The binder covers a surface made mostly of loops on the small subunit of a bacterial nitrite reductase (NADH), including parts of the chain near both ends. It is a nanobody, with three binding loops (CDR1, CDR2 and CDR3) on a supporting framework.

Target sequence: MTQALKTRENTDIQQWMTVCTVTDIFPNTGVCALVEGQQVAIFRVQTNGEDKVFALSNYDPFSKANVLSRGILGDRQGVIKVASPIYKQNFNLATGECLDDESVSVPSYPVQIVDGNVQIGV

Starting nanobody: QVQLVESGGGLVQPGGSLRLSCAASRSLFSFFQGGWYRQAPGKERESVASHLVGDSTYYADSVKGRFTISRDNAKNTVYLQMNSLKPEDTAVYYCTTADWPTGRKSWGQGTQVTVSS

Structure prediction before any mutation:
């Protein structure tokens, strides 16, 4: 099923959906959540005891499979990224850009931690 | 395929402002990451600002607080307001969108921005 991604004017109020707690995600790994019919990969990156969360589409357009949450987190020249488990393409966790093919990106979702709850922007 | 046409570039003194526009040939409803990249001479192309899913925005650290991305969906147009311009902002600026679910990007031809005294 192909769904059009929502686009908005910058003046719209952001809506948030709670999907899990931060402790439901092992440090430096990812999980998948279903958010309004889309599989969203959510990653917990822990550096110096501080947690950051990132969210990308779980769909890998190279392998055509929903697998990015199972990827290996890492750093490439200061860019925090995930390597897809299938063909090993790397995606910038902040932007969804493929680091190995500048002609490809995946959706990046707004994500935050509020009172230990991980929330995805919808 | 969507066609993207950038405009609004030019020569400006340091501290000045420019507003770039990117007109799309059709509705951007099925596209995501409407955004701006730039490429300075001798450097790799870099992301400058993007619309993310759900109404949030990304900005490169080098432009935060100075650049603002916006869009007008009724006009199929994405904008980049650039304030407090520095010589380091000199580059060709490209508008992009990415198609869902292929992830393939469409690019404009670019518009030159030159910041010099």
């Amino acid at each position: 099923m192909t769904q059009a991604l929502k686009t908005r004017e910058n003046t719209d109020i952001q809506q948030w959906m709670t999907v899990c707690t931060v402790t439901d995600i092992f440090p430096n790994t990812g999980v998948c959540a279903l958010v309004e019919g889309q599989q969203v990969a959510i990653f917990r990156v822990q550096t110096n005891g501080e947690d950051k969360v990132f969210a990308l589409s779980n769909y890998d357009p190279f392998s055509k499979a929903n697998v990015l949450s199972r990827g290996i987190l890492g750093d490439r020249q200061g860019v925090i990224k995930v390597a897809s488990p299938i063909y090993k393409q790397n995606f910038n966790l902040a932007t969804g850009e493929c680091l190995d093919d500048e002609s490809v990106s995946v959706p990046s979702y707004p994500v935050q931690i509020v009172d230990g709850n991980v929330q995805i922007g919808v | 395929q969507v066609q993207l046409v950038e405009s609004g570039g030019g020569l400006v003194q340091p501290g000045g402002s420019l507003r770039l526009s990117c007109a799309a040939s059709r509705s951007l409803f099925s596209f995501f990451q409407g955004g701006w990249y730039r490429q300075a001479p001798g450097k790799e192309r870099e992301s400058v600002a993007s619309h993310l899913v759900g109404d949030s925005t990304y900005y490169a650290d080098s432009v935060k607080g100075r650049f603002t991305i916006s869009r007008d969906n009724a006009k199929n147009t994405v904008y980049l307001q650039m304030n407090s311009l520095k010589p380091e902002d000199t580059a060709v600026y490209y508008c992009t969108t990415a198609d869902w679910p292929t992830g393939r990007k469409s690019w404009g031809q670019g518009t030159q921005v030159t910041v010099s005294s």

All structures and outcomes here are computed, not measured. Residues are numbered sequentially along each chain, not by an antibody scheme. Mutations are always in the binder, and each variant is made from and compared with the incumbent, the best design so far.

## Variant 1: positions 29 and 103

Q: If we introduce F29→S in CDR1 and G103→H in CDR3, should we expect better binding?

A: Yes, an improvement is expected. H103 keeps glycine's backbone hydrogen bond with target S105 and adds a ring that rests against target Y59, P61, S105 and V106. F29 only grazes target L5, and S29 has no lasting contact. The binder shifts, with F32 and W100 leaving target L5 and Q33 meeting target E97. The added packing plausibly helps, but neither mutation is tested alone. Both enter the incumbent.

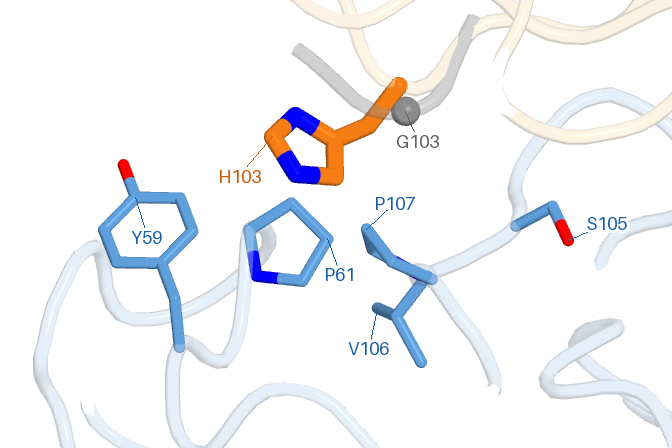
G103→H beside target Y59, P61 and S105–P107, with the old side chain gray, the new one orange and target residues blue, as in all close-ups. In every panel, a dashed line is a polar contact in that particular model; the text goes by what most predictions agree on, which may be fewer bonds.

## Variant 2: positions 32 and 54

Q: Against the incumbent, do F32→I in CDR1 and G54→D in CDR2 improve predicted binding?

A: No, it declines steeply, and no reliable complex emerges. F32 lies across target S105, V106 and P107, where isoleucine may not replace a flat ring. G54 brushes target D12 and I13, so aspartate could bring like charges together. Either mutation could be responsible.

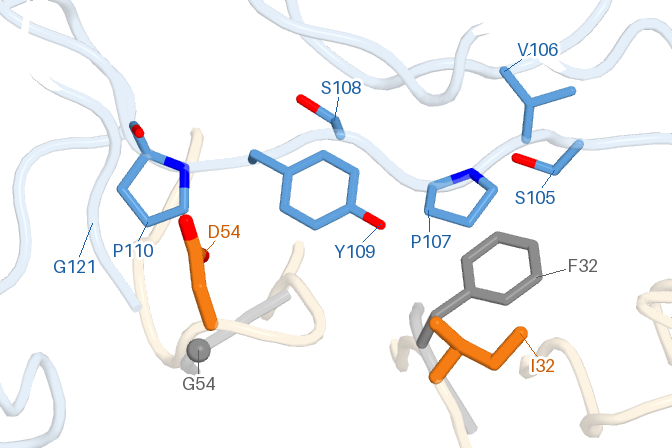
F32→I and G54→D laid onto the earlier pose, with target S105–P110 and G121.

## Variant 3: position 32

Q: So if we introduce F32→H alone, does predicted binding go down?

A: Yes, it drops sharply, leaving the binder's placement uncertain. Histidine keeps a ring but is smaller and more polar, which probably suits the nonpolar target V106 and P107 poorly.

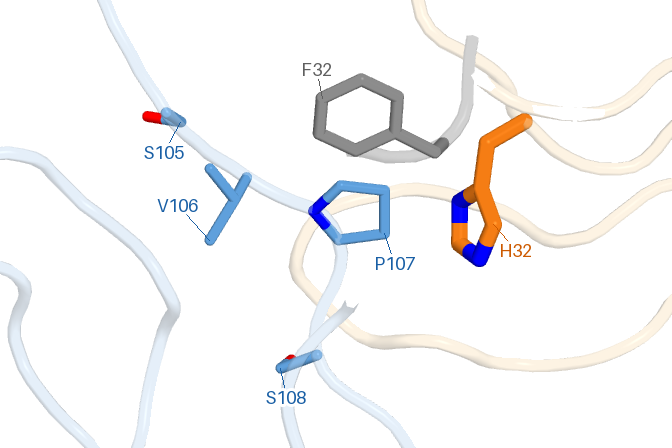
F32→H with target S105–S108.

## Variant 4: position 98

Q: Would the A98→F variant, in CDR3, be expected to bind less well than the incumbent?

A: Yes, far less well, with no dependable bound arrangement. A98 makes only glancing contact with target S105. A large ring may crowd this spot or distort the loop.

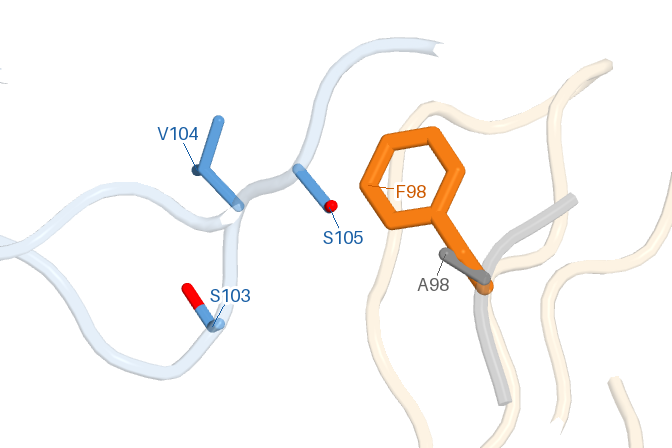
A98→F laid onto the earlier pose, with target S103–S105.

## Variant 5: position 33

Q: If we introduce Q33→G in CDR1, should we expect an improvement?

A: No, expect a large decline. Q33 hydrogen-bonds to target S105 and the backbone of target T95, and leans on target E97. Glycine, lacking the amide side chain, sustains none of this. The binder also moves, losing K105's salt bridge with target E97, V53's packing on target S108 and W107's on target E102. Q33 appears to steady the wider interface.

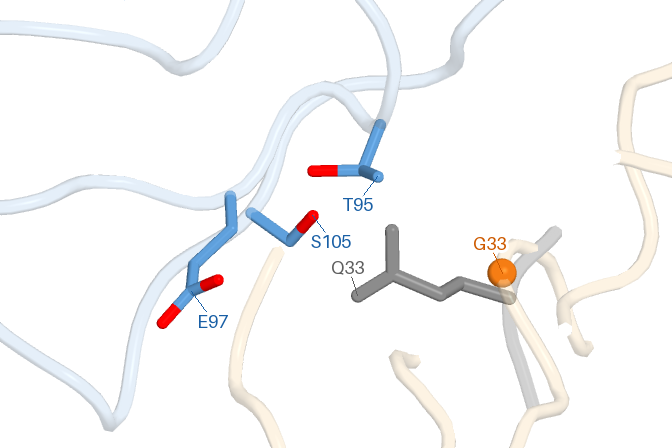
Q33→G with target T95, E97 and S105.

## Variant 6: position 53

Q: Compared with the incumbent, does V53→P in CDR2 improve predicted binding?

A: No, it declines greatly, and the complex cannot be placed reliably. V53 nestles against target P107, S108 and Y109 and shares a backbone hydrogen bond with S108. Proline has no backbone NH and restricts the chain's shape, so it may disrupt that pairing.

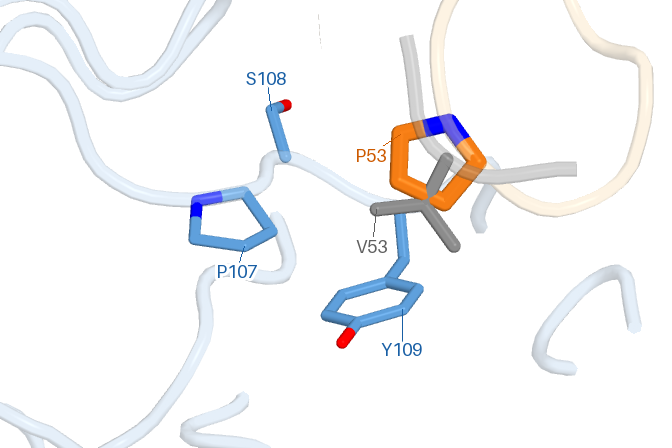
V53→P with target P107–Y109.

## Variant 7: position 58

Q: If we make Y58→F in CDR2, does predicted binding go down?

A: Yes, it drops a long way, with no trustworthy pose. Y58 rests on target A94 and T95. Phenylalanine removes only the hydroxyl, which has no identified hydrogen bond to the target, so the contacts do not explain the loss.

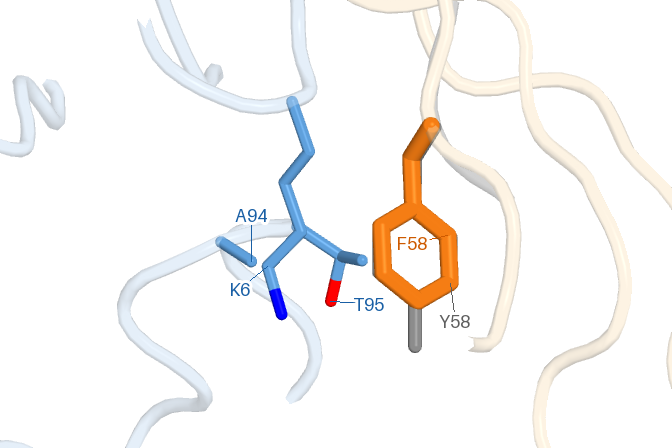
Y58→F laid onto the earlier pose, with target K6, A94 and T95.

## Variant 8: position 55

Q: Would D55→Q in CDR2 be expected to bind less well than the incumbent?

A: No, about as well. D55 touches target D12, putting two negative charges close together. Glutamine keeps the contact without the charge, but binder K105 loses contact with target V104, and W107 loses a hydrogen bond to the backbone of target E102. These effects may cancel. The incumbent keeps D55.

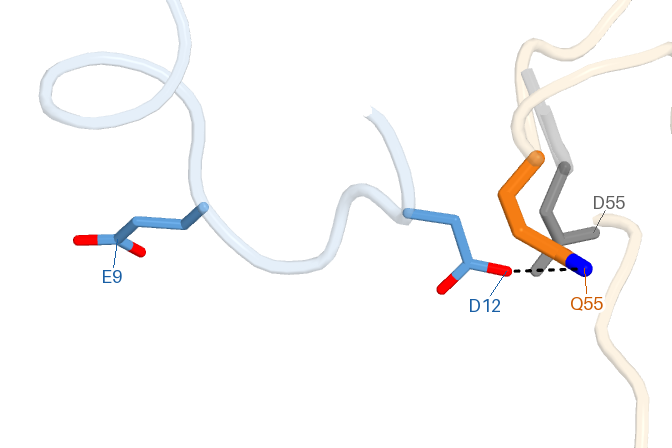
D55→Q with target E9 and D12.

## Variant 9: positions 52 and 104

Q: If we introduce L52→I in CDR2 and R104→K in CDR3, should we expect a gain?

A: No, expect a steep decline, with no well-defined complex. L52 sits against target S108, and R104 hydrogen-bonds to target S103. Isoleucine branches closer to the backbone than leucine, while lysine keeps arginine's charge but changes its hydrogen-bonding geometry. Their effects cannot be separated.

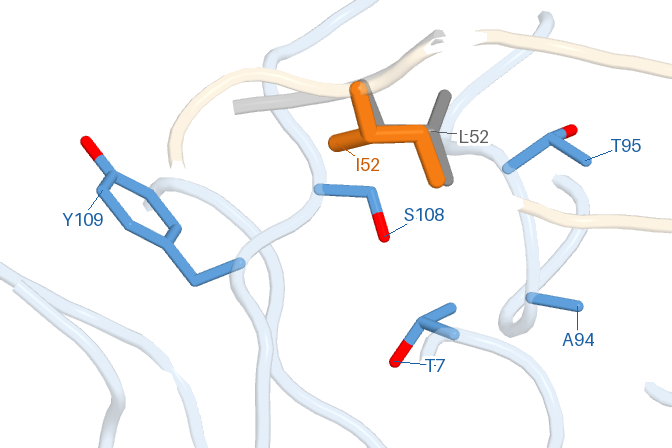
L52→I laid onto the earlier pose, with target T7, A94, T95, S108 and Y109.

## Variant 10: position 103

Q: Set against the incumbent, does H103→F improve predicted binding?

A: No, it falls heavily, and the docking becomes uncertain. H103 fits against target Y59, P61, S105 and V106. Phenylalanine is somewhat larger and lacks the ring nitrogens, so size or polarity may matter here.

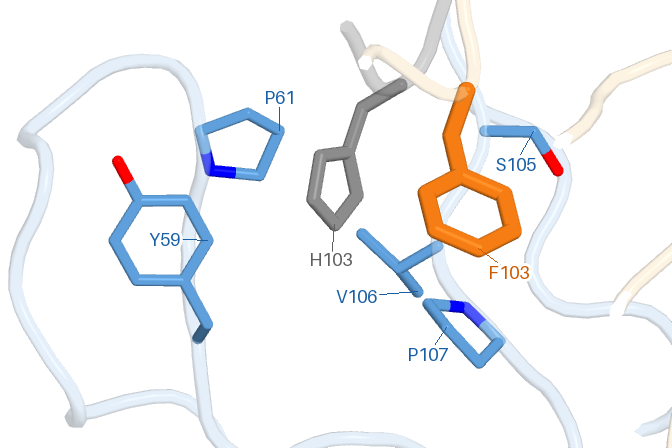
H103→F laid onto the earlier pose, with target Y59, P61 and S105–P107.

## Variant 11: position 103 again

Q: And if we introduce H103→W, does predicted binding go down?

A: Yes, it drops just as decisively into an unreliable pose. Tryptophan offers a ring NH but is bulkier still. Both replacements fit the idea that the space by target Y59 and P61 suits only a compact ring.

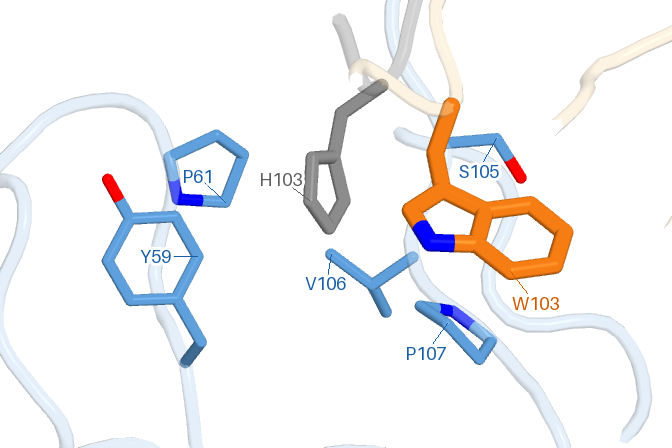
H103→W laid onto the earlier pose, with target Y59, P61 and S105–P107.

## Variant 12: positions 57 and 98

Q: Would T57→I in CDR2 with A98→L in CDR3 be expected to bind less well?

A: Yes, much less well, without a credible bound position. T57 only skims target E9, as A98 does target S105. Crowding at 98 would agree with the phenylalanine result, but losing threonine's hydroxyl near an acidic residue could also contribute.

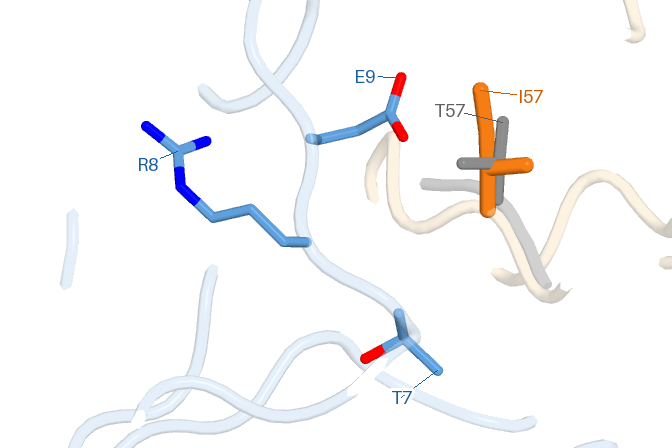
T57→I laid onto the earlier pose, with target T7–E9.

## Variant 13: position 54

Q: If we introduce G54→R in CDR2, should we expect the binder to improve?

A: Yes, improvement is expected. Glycine hardly reaches target D12 and I13, whereas arginine forms a salt bridge with target E36 and lies along target Y109, P110 and V122. Its long chain and positive tip seem well matched to nonpolar surface beside an acid. The binder resettles and V53 loses its packing against target S108, but R54 joins the incumbent.

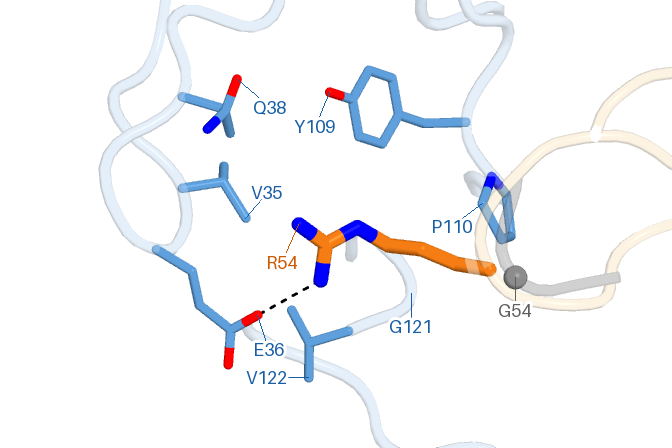
G54→R with target V35, E36, Q38, Y109, P110, G121 and V122.

## Variant 14: position 52

Q: Compared with the new incumbent, does L52→P improve predicted binding?

A: No, it declines severely, and no convincing complex forms. L52 now touches both target T95 and S108. Proline probably cannot span them, and may also bend CDR2.

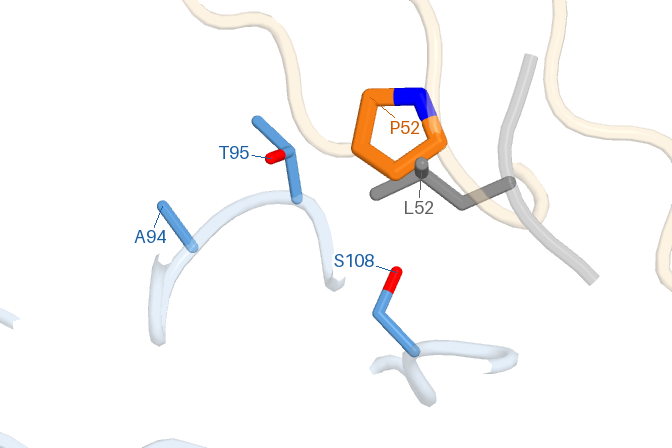
L52→P with target A94, T95 and S108.

## Variant 15: position 52 again

Q: So if we introduce L52→M, does predicted binding go down?

A: Yes, it drops, though less drastically. Methionine keeps the contact with target T95 but loses S108. The binder adjusts and V53 regains its packing against target S108, apparently without making up the loss. A flexible, unbranched chain may fill this space less snugly.

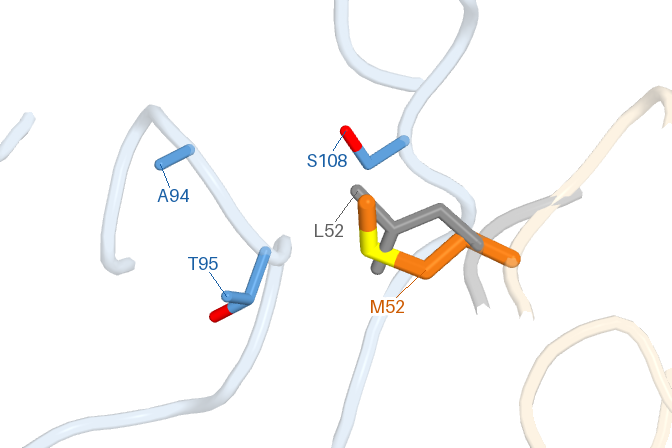
L52→M with target A94, T95 and S108.

## Variant 16: position 52 once more

Q: Would the L52→V variant be expected to bind less well than the incumbent?

A: Yes, far less well, with its placement in doubt. Valine may be too short to bridge target T95 and S108. Together, the substitutions here suggest that leucine's particular shape matters, beyond being hydrophobic.

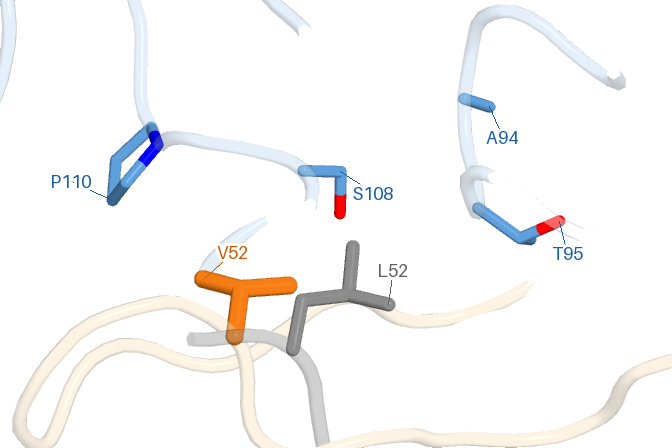
L52→V laid onto the earlier pose, with target A94, T95, S108 and P110.

## Variant 17: position 55

Q: If we introduce D55→N, should we expect better binding?

A: Yes, a large improvement is expected. In this incumbent, D55 merely grazes target Q14. N55 hydrogen-bonds to target D12 and engages target N10 through both side chain and backbone. The backbones of binder S29, F31 and L52 also gain hydrogen bonds to target N10, while W100 leaves target P107.

Asparagine keeps aspartate's size, drops its charge and can donate hydrogen bonds, which probably helps this acidic target loop settle against the binder. Glutamine brought no predicted gain, so length may matter too, although it was tried before R54 was present. N55 is carried forward.

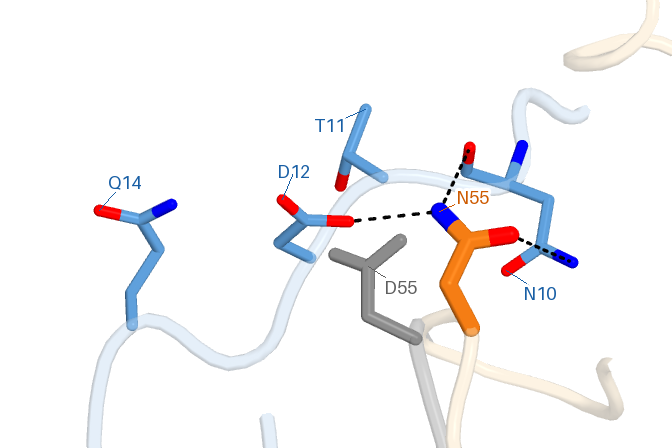
D55→N with target N10, T11, D12 and Q14.

## Variant 18: position 58

Q: Against the incumbent, does Y58→W improve predicted binding?

A: No, it is on a par. Tryptophan keeps the contact with target T95 but not A94, and binder K105 loses its packing against target V104 and S105. Unlike phenylalanine, tyrosine and tryptophan both carry a hydrogen-bond donor, though the contacts do not show that this matters. Y58 stays.

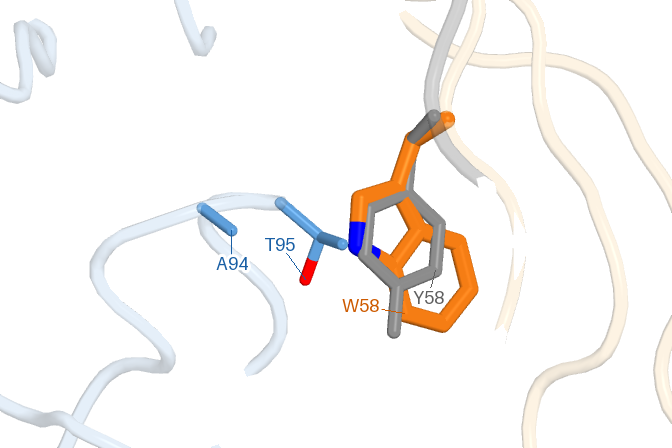
Y58→W with target A94 and T95.

## What this target wants

The best design is variant 17, carrying F29→S, G103→H, G54→R and D55→N. It has a confidently modelled interface and is predicted to bind far better than the start.

Final sequence: QVQLVESGGGLVQPGGSLRLSCAASRSLSSFFQGGWYRQAPGKERESVASHLVRNSTYYADSVKGRFTISRDNAKNTVYLQMNSLKPEDTAVYYCTTADWPTHRKSWGQGTQVTVSS

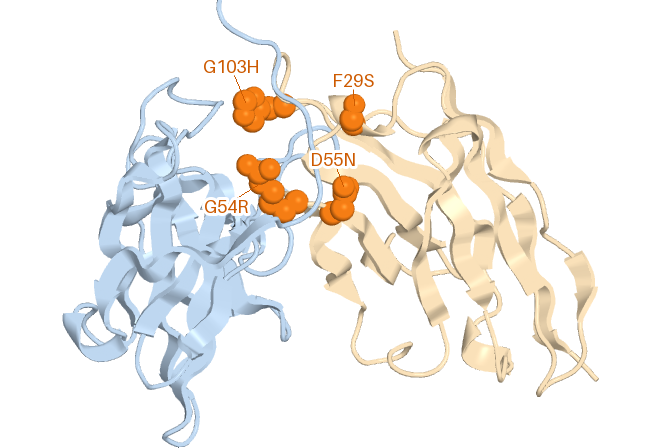
The final complex, with the target pale blue, the binder pale orange and side chains that differ from the start as orange spheres.

Along target S103–Y109, the predictions favor backbone pairing from binder V53, H103 and K105, backed by closely fitting side chains. That means a nonpolar ring at 32, leucine at 52 between target T95 and S108, and a compact histidine at 103 against target Y59 and P61. Glutamine at 33 links target T95 and S105, while tyrosine or tryptophan at 58 covers target T95.

The target's acidic residues call for positive or hydrogen-bonding partners. In the final model, binder R54 pairs with target E36, K105 and Y37 with target E97, and the framework's R45 and R71 with target E102 and D12 respectively. A short, neutral amide at 55 is favored beside target N10 and D12.

The predictions argue against proline at 52 or 53, bulk at 98, larger rings at 103, glycine at 33 and aspartate at 55. Even conservative swaps such as F32→H, L52→V and Y58→F carry large predicted costs.